How does a small helical protein hold on to a surface crowded with positive charge? The target here is an HTH cro/C1-type domain-containing protein, from a family best known for binding DNA. The site combines helix residues R20, R23, K24, R30, K45 and L49 with loop residues K27, L28 and S29. Arginines and lysines invite acidic partners, but their long side chains also offer greasy stretches, and S29 and L49 carry no charge at all. A binder must decide where to place charge and where to place bulk.

Everything below, structures and binding effects alike, comes from computation; none of these proteins has been made or tested in a laboratory.

Target sequence: MNFTLLDDTDVSQAYAAYLRELRKQAKLSRAALAERSCVPAATIKKFELTGQISFRQLLLLWQTLDSLERLYQLTQPSKERVTMPSSIDEVLKDEF

Starting binder, the first reference: SEFARKLKELEKKYDRKLDELDEEYDREVDEALLELIKNGSAESWEKTERKLAELDEKYDEKMDKILAQYHKEKAKIIEEYEKNQ

Modelled complex:
């Protein structure tokens, strides 16, 4: 029986593949991405090959190609204020 | 519009070209790493690093050529649109 549990290598490779695809969609060479992100091109090449990169440099690539908002929200408590409305008055106040 | 259609077709054409380049590169890298696994010596590590550097140079060169042509064709489409305004 195969256990298919994600480990750190699996996740790192997935992030490398994701950002590589975004770079291609933006039509950026690795050198061009390095200039825009301030991450050295050699670091980008290693990351795309191995998934290995410092967390700081991952964030620099991410903000260049995508939004940090999704990553930031992972660290935030759920906002439970929005429940099923208990009254119609509450719903109407939110719309105005 | 004809302008939007031409741009969309350009994007699809070059997305395919970039995917094909990536598939070739990934295959060659996989082959080099497989050889390292089979041989495992310090000399095999050094040989593999040189091979990977060569593959990276080849990939970057092909990438630059593809992107240069992409930007050239895109600029031509935009120029033709602006002339017809």
């Amino acid at each position: 029986m195969n256990f298919t549990l994600l480990d750190d290598t699996d996740v790192s490779q997935a992030y490398a593949a994701y950002l590589r695809e975004l770079r291609k969609q933006a039509k950026l060479s690795r050198a061009a991405l390095a200039e825009r992100s301030c991450v050295p091109a050699a670091t980008i090449k290693k990351f795309e090959l191995t998934g290995q990169i410092s967390f700081r440099q991952l964030l620099l690539l991410w903000q260049t190609l995508d939004s940090l908002e999704r990553l930031y929200q992972l660290t935030q408590p759920s906002k439970e204020r929005v429940t099923m409305p208990s009254s119609i008055d509450e719903v109407l106040k939110d719309e105005f | 519009s004809e302008f939007a259609r031409k741009l969309k077709e350009l994007e699809k054409k070059y997305d395919r070209k970039l995917d094909e380049l990536d598939e070739e590169y990934d295959r060659e890298v996989d082959e080099a790493l497989l050889e390292l696994i089979k041989n495992g010596s310090a000399e095999s590590w050094e040989k593999t690093e040189r091979k990977l550097a060569e593959l990276d140079e080849k990939y970057d060169e092909k990438m630059d050529k593809i992107l240069a042509q992409y930007h050239k064709e895109k600029a031509k489409i935009i120029e033709e649109y602006e002339k017809n305004q």

The binder is an 85-residue minibinder that meets the target with two helices. Each variant is compared with the reference of the moment, and a substitution is kept only if the variant replaces that reference.

Q: M63 sits on binder helix 2, resting against the target's S29. Rate M63E as a modification to the binder's binding.

A: Beneficial, most likely: a plain predicted gain, so M63E joins the reference. E63 forms salt bridges with the target's R20 and R23, and the side chain of binder H71 gains a hydrogen bond to the backbone of K27. Binder D26 loses its salt bridge with R20, and Y59 its hydrogen bond to R23. A likely reason is that an acid suits two arginines better than a neutral side chain does.

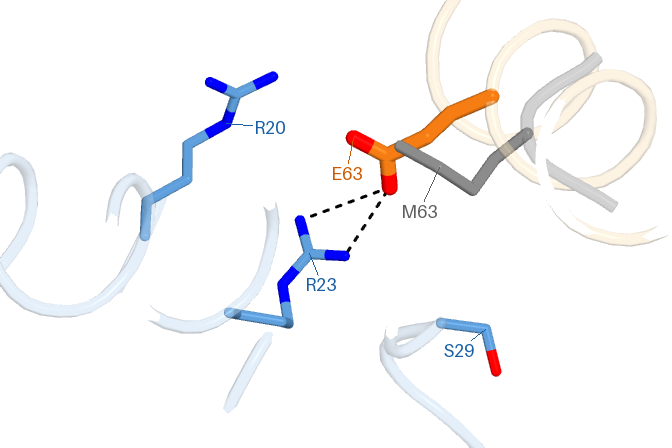
Close-up of M63E, with the old side chain gray, the new one orange and the target's R20, R23 and S29 blue. These views use one predicted model apiece and draw its polar contacts as dashes; a bond that most other predictions lack is treated as absent in the text.

Q: On helix 1, D19 forms a salt bridge with the target's K24 but lies near the like-charged E21. On helix 2, D60 pairs with R30 and lies against it. Could D19L/D60E weaken the interaction with the target?

A: Unlikely; it should stay similar by prediction, and the reference is unchanged. L19 makes no steady contact with the target, while E60 keeps both of D60's contacts with R30. Binder E63 loses R20. One salt bridge at K24 may be dispensable when D22 also reaches that lysine, but the paired substitutions cannot be judged separately.

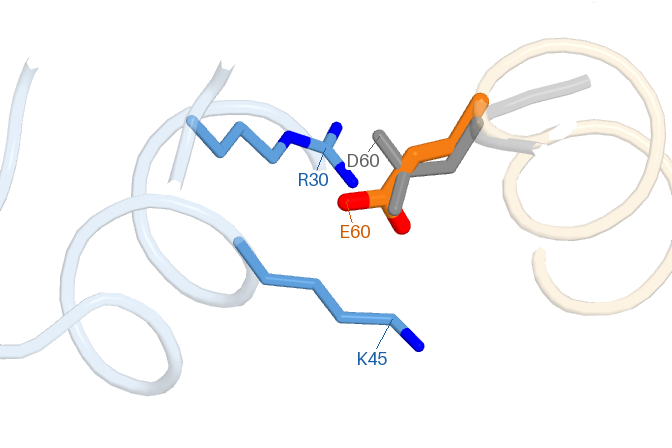
Close-up of D60E, from the variant D19L/D60E, with the target's R30 and K45.

Q: L67, on helix 2, nestles against the target's K27 and S29. Is the L67F variant predicted to be the better binder here?

A: No, predicted worse, so L67 stays. F67 actually touches more of the target: K24, K27, L28 and S29. Meanwhile, binder L18 and D19 both lose their contacts with K24. The larger ring probably gains its own contacts at its neighbors' expense.

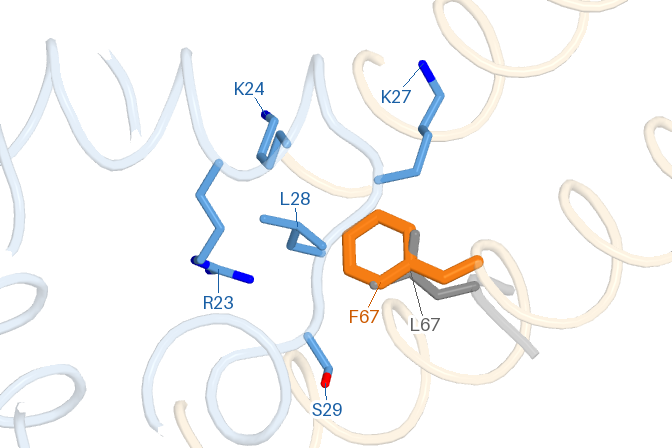
Close-up of L67F, with the target's R23, K24, K27, L28 and S29.

Q: Y25, on helix 1, only grazes the target's L49. Tell me plainly whether Y25E helps or harms the binder's binding.

A: Harms, and by a wide predicted margin; the reference keeps Y25. E25 makes only a glancing contact with R20, and binder E63 loses its salt bridge to that same arginine. Swapping an aromatic side chain for a charged one may cost useful nonpolar surface, though such light contacts don't account for so large a drop.

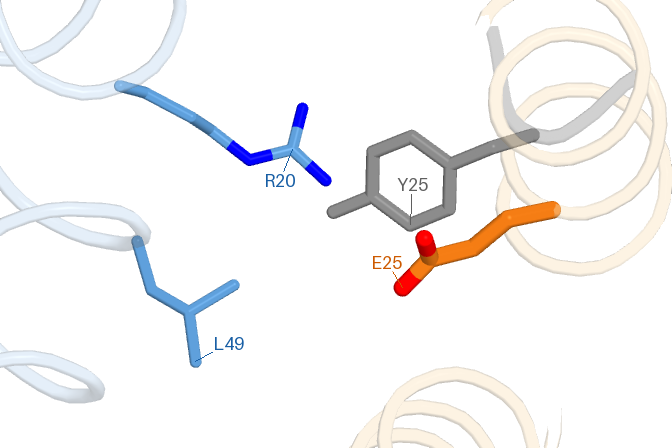
Close-up of Y25E, with the target's R20 and L49.

Q: E11, on helix 1, forms a salt bridge with the target's K27, and E57, on helix 2, forms one with K45. Give a verdict on E11K/E57Y: tighter, looser, or same binding?

A: Looser, by a large predicted margin, and neither substitution is kept. The model finds no dependable placement for this variant, so there are no new contacts to read. K11 would set positive charge against positive charge, and Y57 gives up an acid facing a lysine. Either could contribute; this variant cannot say which matters more.

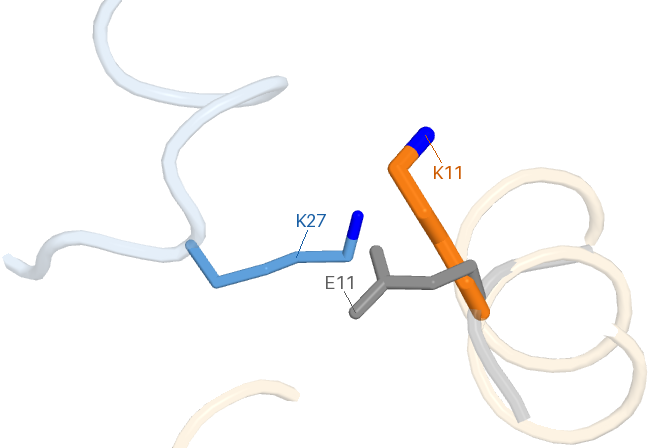
Close-up of E11K, from the variant E11K/E57Y laid onto the earlier design's pose, with the target's K27.

Q: A53, on helix 2, has no steady contact with the target. Would the A53L variant outcompete the running best for the target?

A: Yes, plausibly it would: the prediction is a plain improvement, and A53L enters the reference. L53 brushes the target's L49, one nonpolar side chain meeting another. The extra greasy surface may help, but so slight a contact doesn't fully explain the gain.

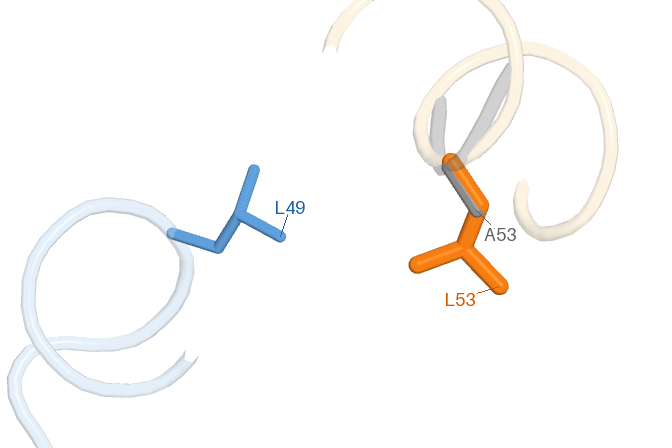
Close-up of A53L, with the target's L49.

Q: L18, on helix 1, lies along the target's K24 and K27. Rate L18I as a modification to the binder's binding.

A: Harmful, most likely; the predicted loss is plain, and L18 remains. I18 still touches both lysines, but around it binder D19 loses its salt bridge with K24, while D22 and E63 lose theirs with R20. The two side chains are equally greasy, so the difference in shape is the probable cause.

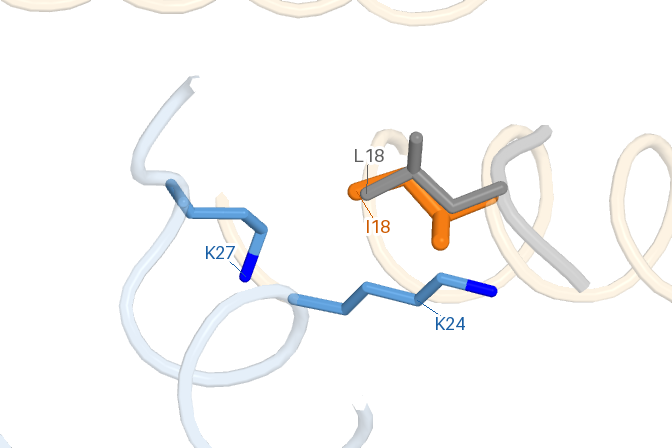
Close-up of L18I, with the target's K24 and K27.

Q: D15, on helix 1, forms a salt bridge with the target's K27. Could D15N weaken the interaction with the target?

A: Yes, it likely weakens it, and the predicted drop is large; D15 stays. No trustworthy arrangement emerges for N15. Asparagine is close to aspartate in size but has no charge, so the lost attraction to K27 is the natural suspect.

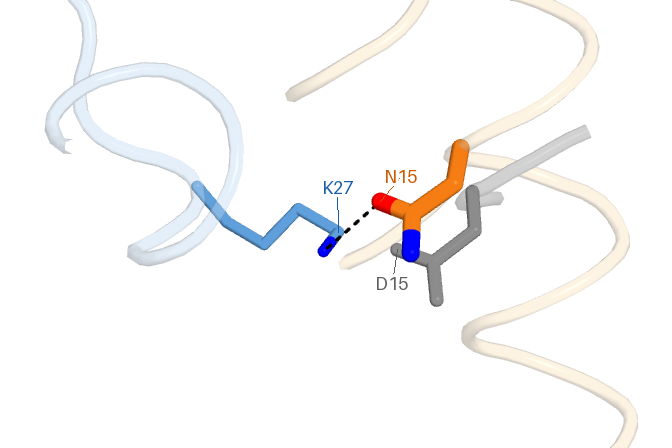
Close-up of D15N, with the target's K27.

Q: Y70, on helix 2, rests against the target's K27. Is the Y70V variant predicted to be the better binder here?

A: No, predicted far worse, and the reference holds. The computed complex becomes too uncertain to assign contacts to V70. Valine is nonpolar but smaller and has no ring, which suggests that grease alone doesn't replace tyrosine beside K27.

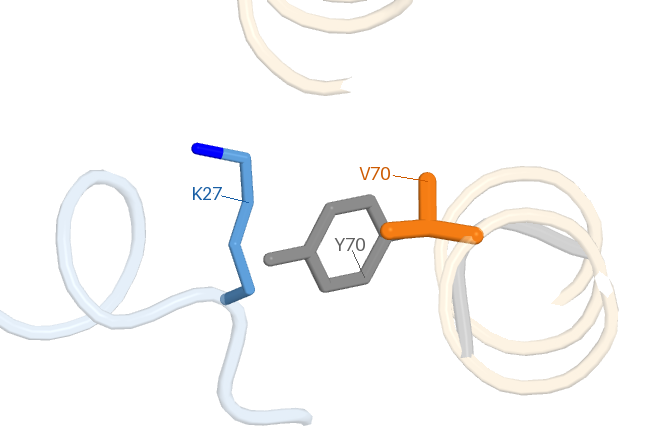
Close-up of Y70V, laid onto the earlier design's pose, with the target's K27.

Q: E57, still in the reference, forms a salt bridge with the target's K45. Tell me plainly whether E57S helps or harms the binder's binding.

A: Neither, really, as far as the prediction can tell; E57 stays in place. S57 exchanges the salt bridge for a hydrogen bond to the same lysine. Keeping a polar link to K45 may be enough at this position.

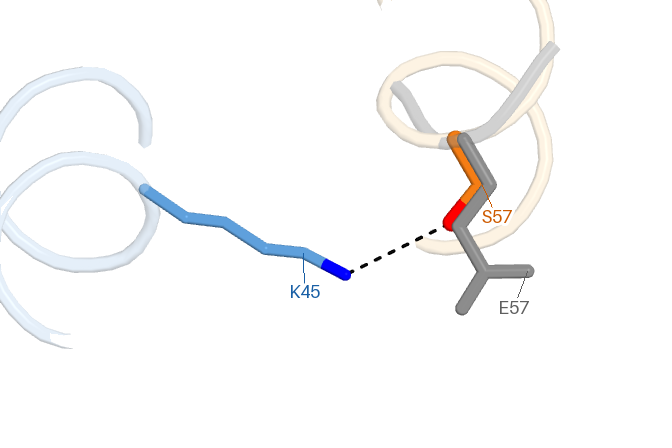
Close-up of E57S, with the target's K45.

Q: Take two acids on helix 2: E57, paired with the target's K45, and D60, which pairs with R30 and lies against it. Give a verdict on E57D/D60E: tighter, looser, or same binding?

A: Tighter, by a plain predicted margin, so both substitutions join the reference. D57 keeps the salt bridge with K45, E60 keeps both contacts with R30, and neighboring D56 gains a salt bridge with K45. That added pairing may account for the gain. The two changes arrive together, so the credit can't be divided.

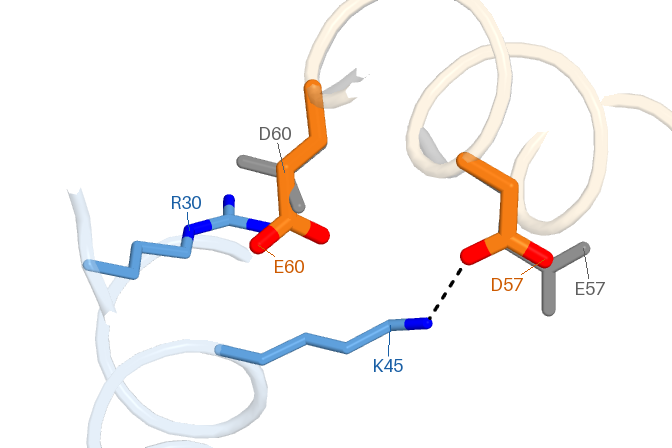
Close-up of E57D/D60E, with the target's R30 and K45.

Q: Return to L18, which lies along the target's K24 and K27. Would the L18E variant outcompete the running best for the target?

A: No, plausibly it would lose; the prediction is plainly worse, and L18 stays. E18 still touches K27 but leaves K24, and no salt bridge appears in exchange. Binder D19 also loses K24, and E63 loses R20. Even between two lysines, a nonpolar side chain seems to serve better here.

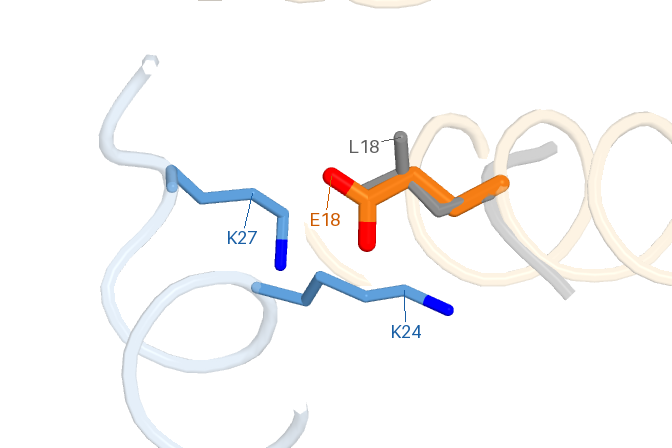
Close-up of L18E, with the target's K24 and K27.

Q: Y70 still rests against the target's K27. Rate Y70K as a modification to the binder's binding.

A: Harmful, most likely, with a large predicted loss; Y70 is retained. K70 has no reliably modeled contacts. The substitution removes the aromatic ring and also brings a positive charge toward a lysine, and both changes probably hurt.

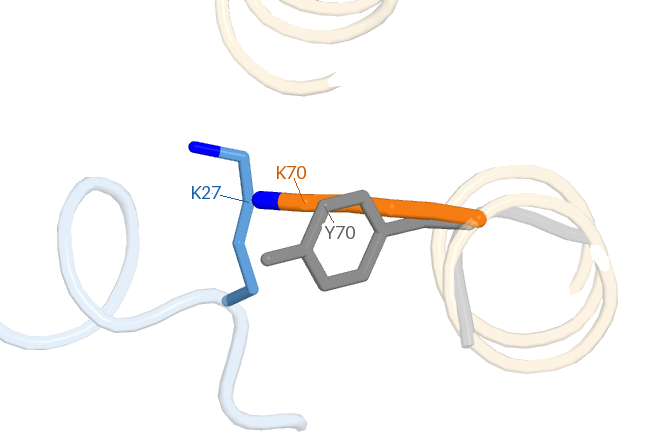
Close-up of Y70K, laid onto the earlier design's pose, with the target's K27.

Q: Now give the same tyrosine, against the same K27, a different replacement. Could Y70R weaken the interaction with the target?

A: Yes, it likely weakens it, again by a large predicted margin, and the reference doesn't change. The model commits to no clear binding arrangement. Arginine is long and can cover surface, but it too lacks the ring and repels K27.

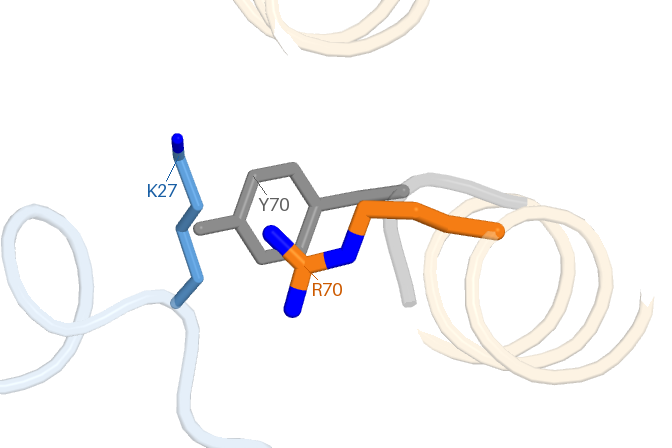
Close-up of Y70R, with the target's K27.

Q: E60, now part of the reference, forms a salt bridge with the target's R30 and lies against it. Is the E60L variant predicted to be the better binder here?

A: No, predicted far worse; E60 stays. The whole pose shifts. L60 settles against R20 and L49, and its backbone hydrogen-bonds to R30. Binder D64 picks up a salt bridge with R30, but D19 loses K24, D22 loses R20, and E63 ends up near the target's like-charged E48. Losing the acid opposite R30 probably unsettles the arrangement.

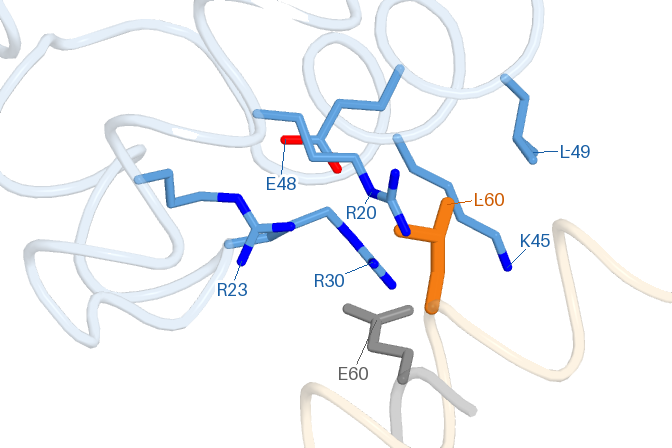
Close-up of E60L, with the target's R20, R23, R30, K45, E48 and L49.

Q: E63 forms salt bridges with the target's R20 and R23. Tell me plainly whether E63D helps or harms the binder's binding.

A: Harms, with a large predicted loss, so E63 remains. D63 pairs with K24 instead of the two arginines, while binder L18 and D19 both lose their contacts with K24. The charge is unchanged, so the shorter side chain is the likely culprit.

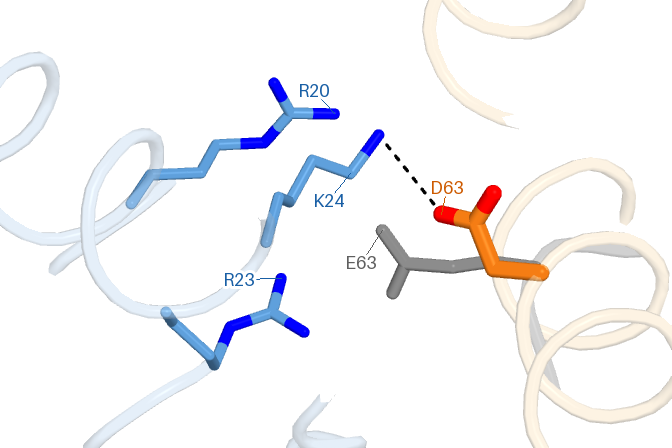
Close-up of E63D, with the target's R20, R23 and K24.

Q: Which design stands at the end?

A: The best is the starting binder carrying M63E, A53L, E57D and D60E, and it is predicted to bind far better than the start.

Final binder sequence: SEFARKLKELEKKYDRKLDELDEEYDREVDEALLELIKNGSAESWEKTERKLLELDDKYEEKEDKILAQYHKEKAKIIEEYEKNQ

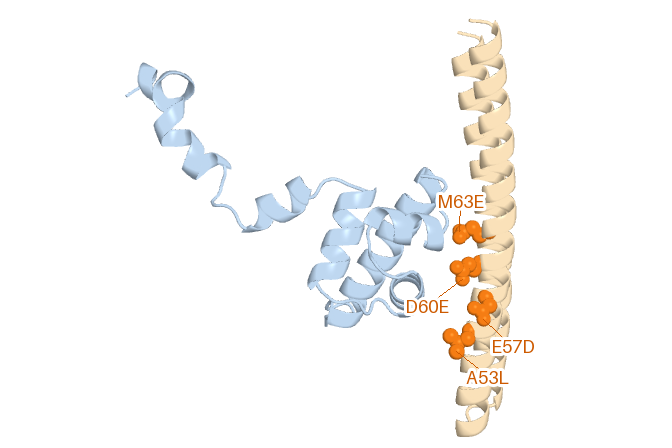
The whole final complex, with the target pale blue, the binder pale orange and the side chains that differ from the start shown as orange spheres.

Q: What does this target want from a binder?

A: The predictions favor acids facing the basic residues, each fitted to its place. Position 63 wants glutamate for R20 and R23; methionine and the shorter aspartate both fare worse. Position 60 wants an acid for R30: aspartate and glutamate both serve, while leucine does not. D15 needs its charge near K27. E11 probably does too, though it was changed only alongside E57. Position 57 is more forgiving, since serine matches glutamate there, and aspartate appears only in a paired gain. D19 may be dispensable, but it too was tested only in a pair.

Between the charges, the interface wants particular nonpolar and aromatic shapes. Leucine is favored at 18 over isoleucine or glutamate, and at 67 over phenylalanine. Tyrosine is favored at 70 over valine, lysine or arginine, and at 25 over glutamate. Leucine at 53 helps beside L49, for reasons the contacts only partly show. What to avoid is positive charge facing K27, lost acids at 15 and 60, and the assumption that more contact, or more negative charge, is always better.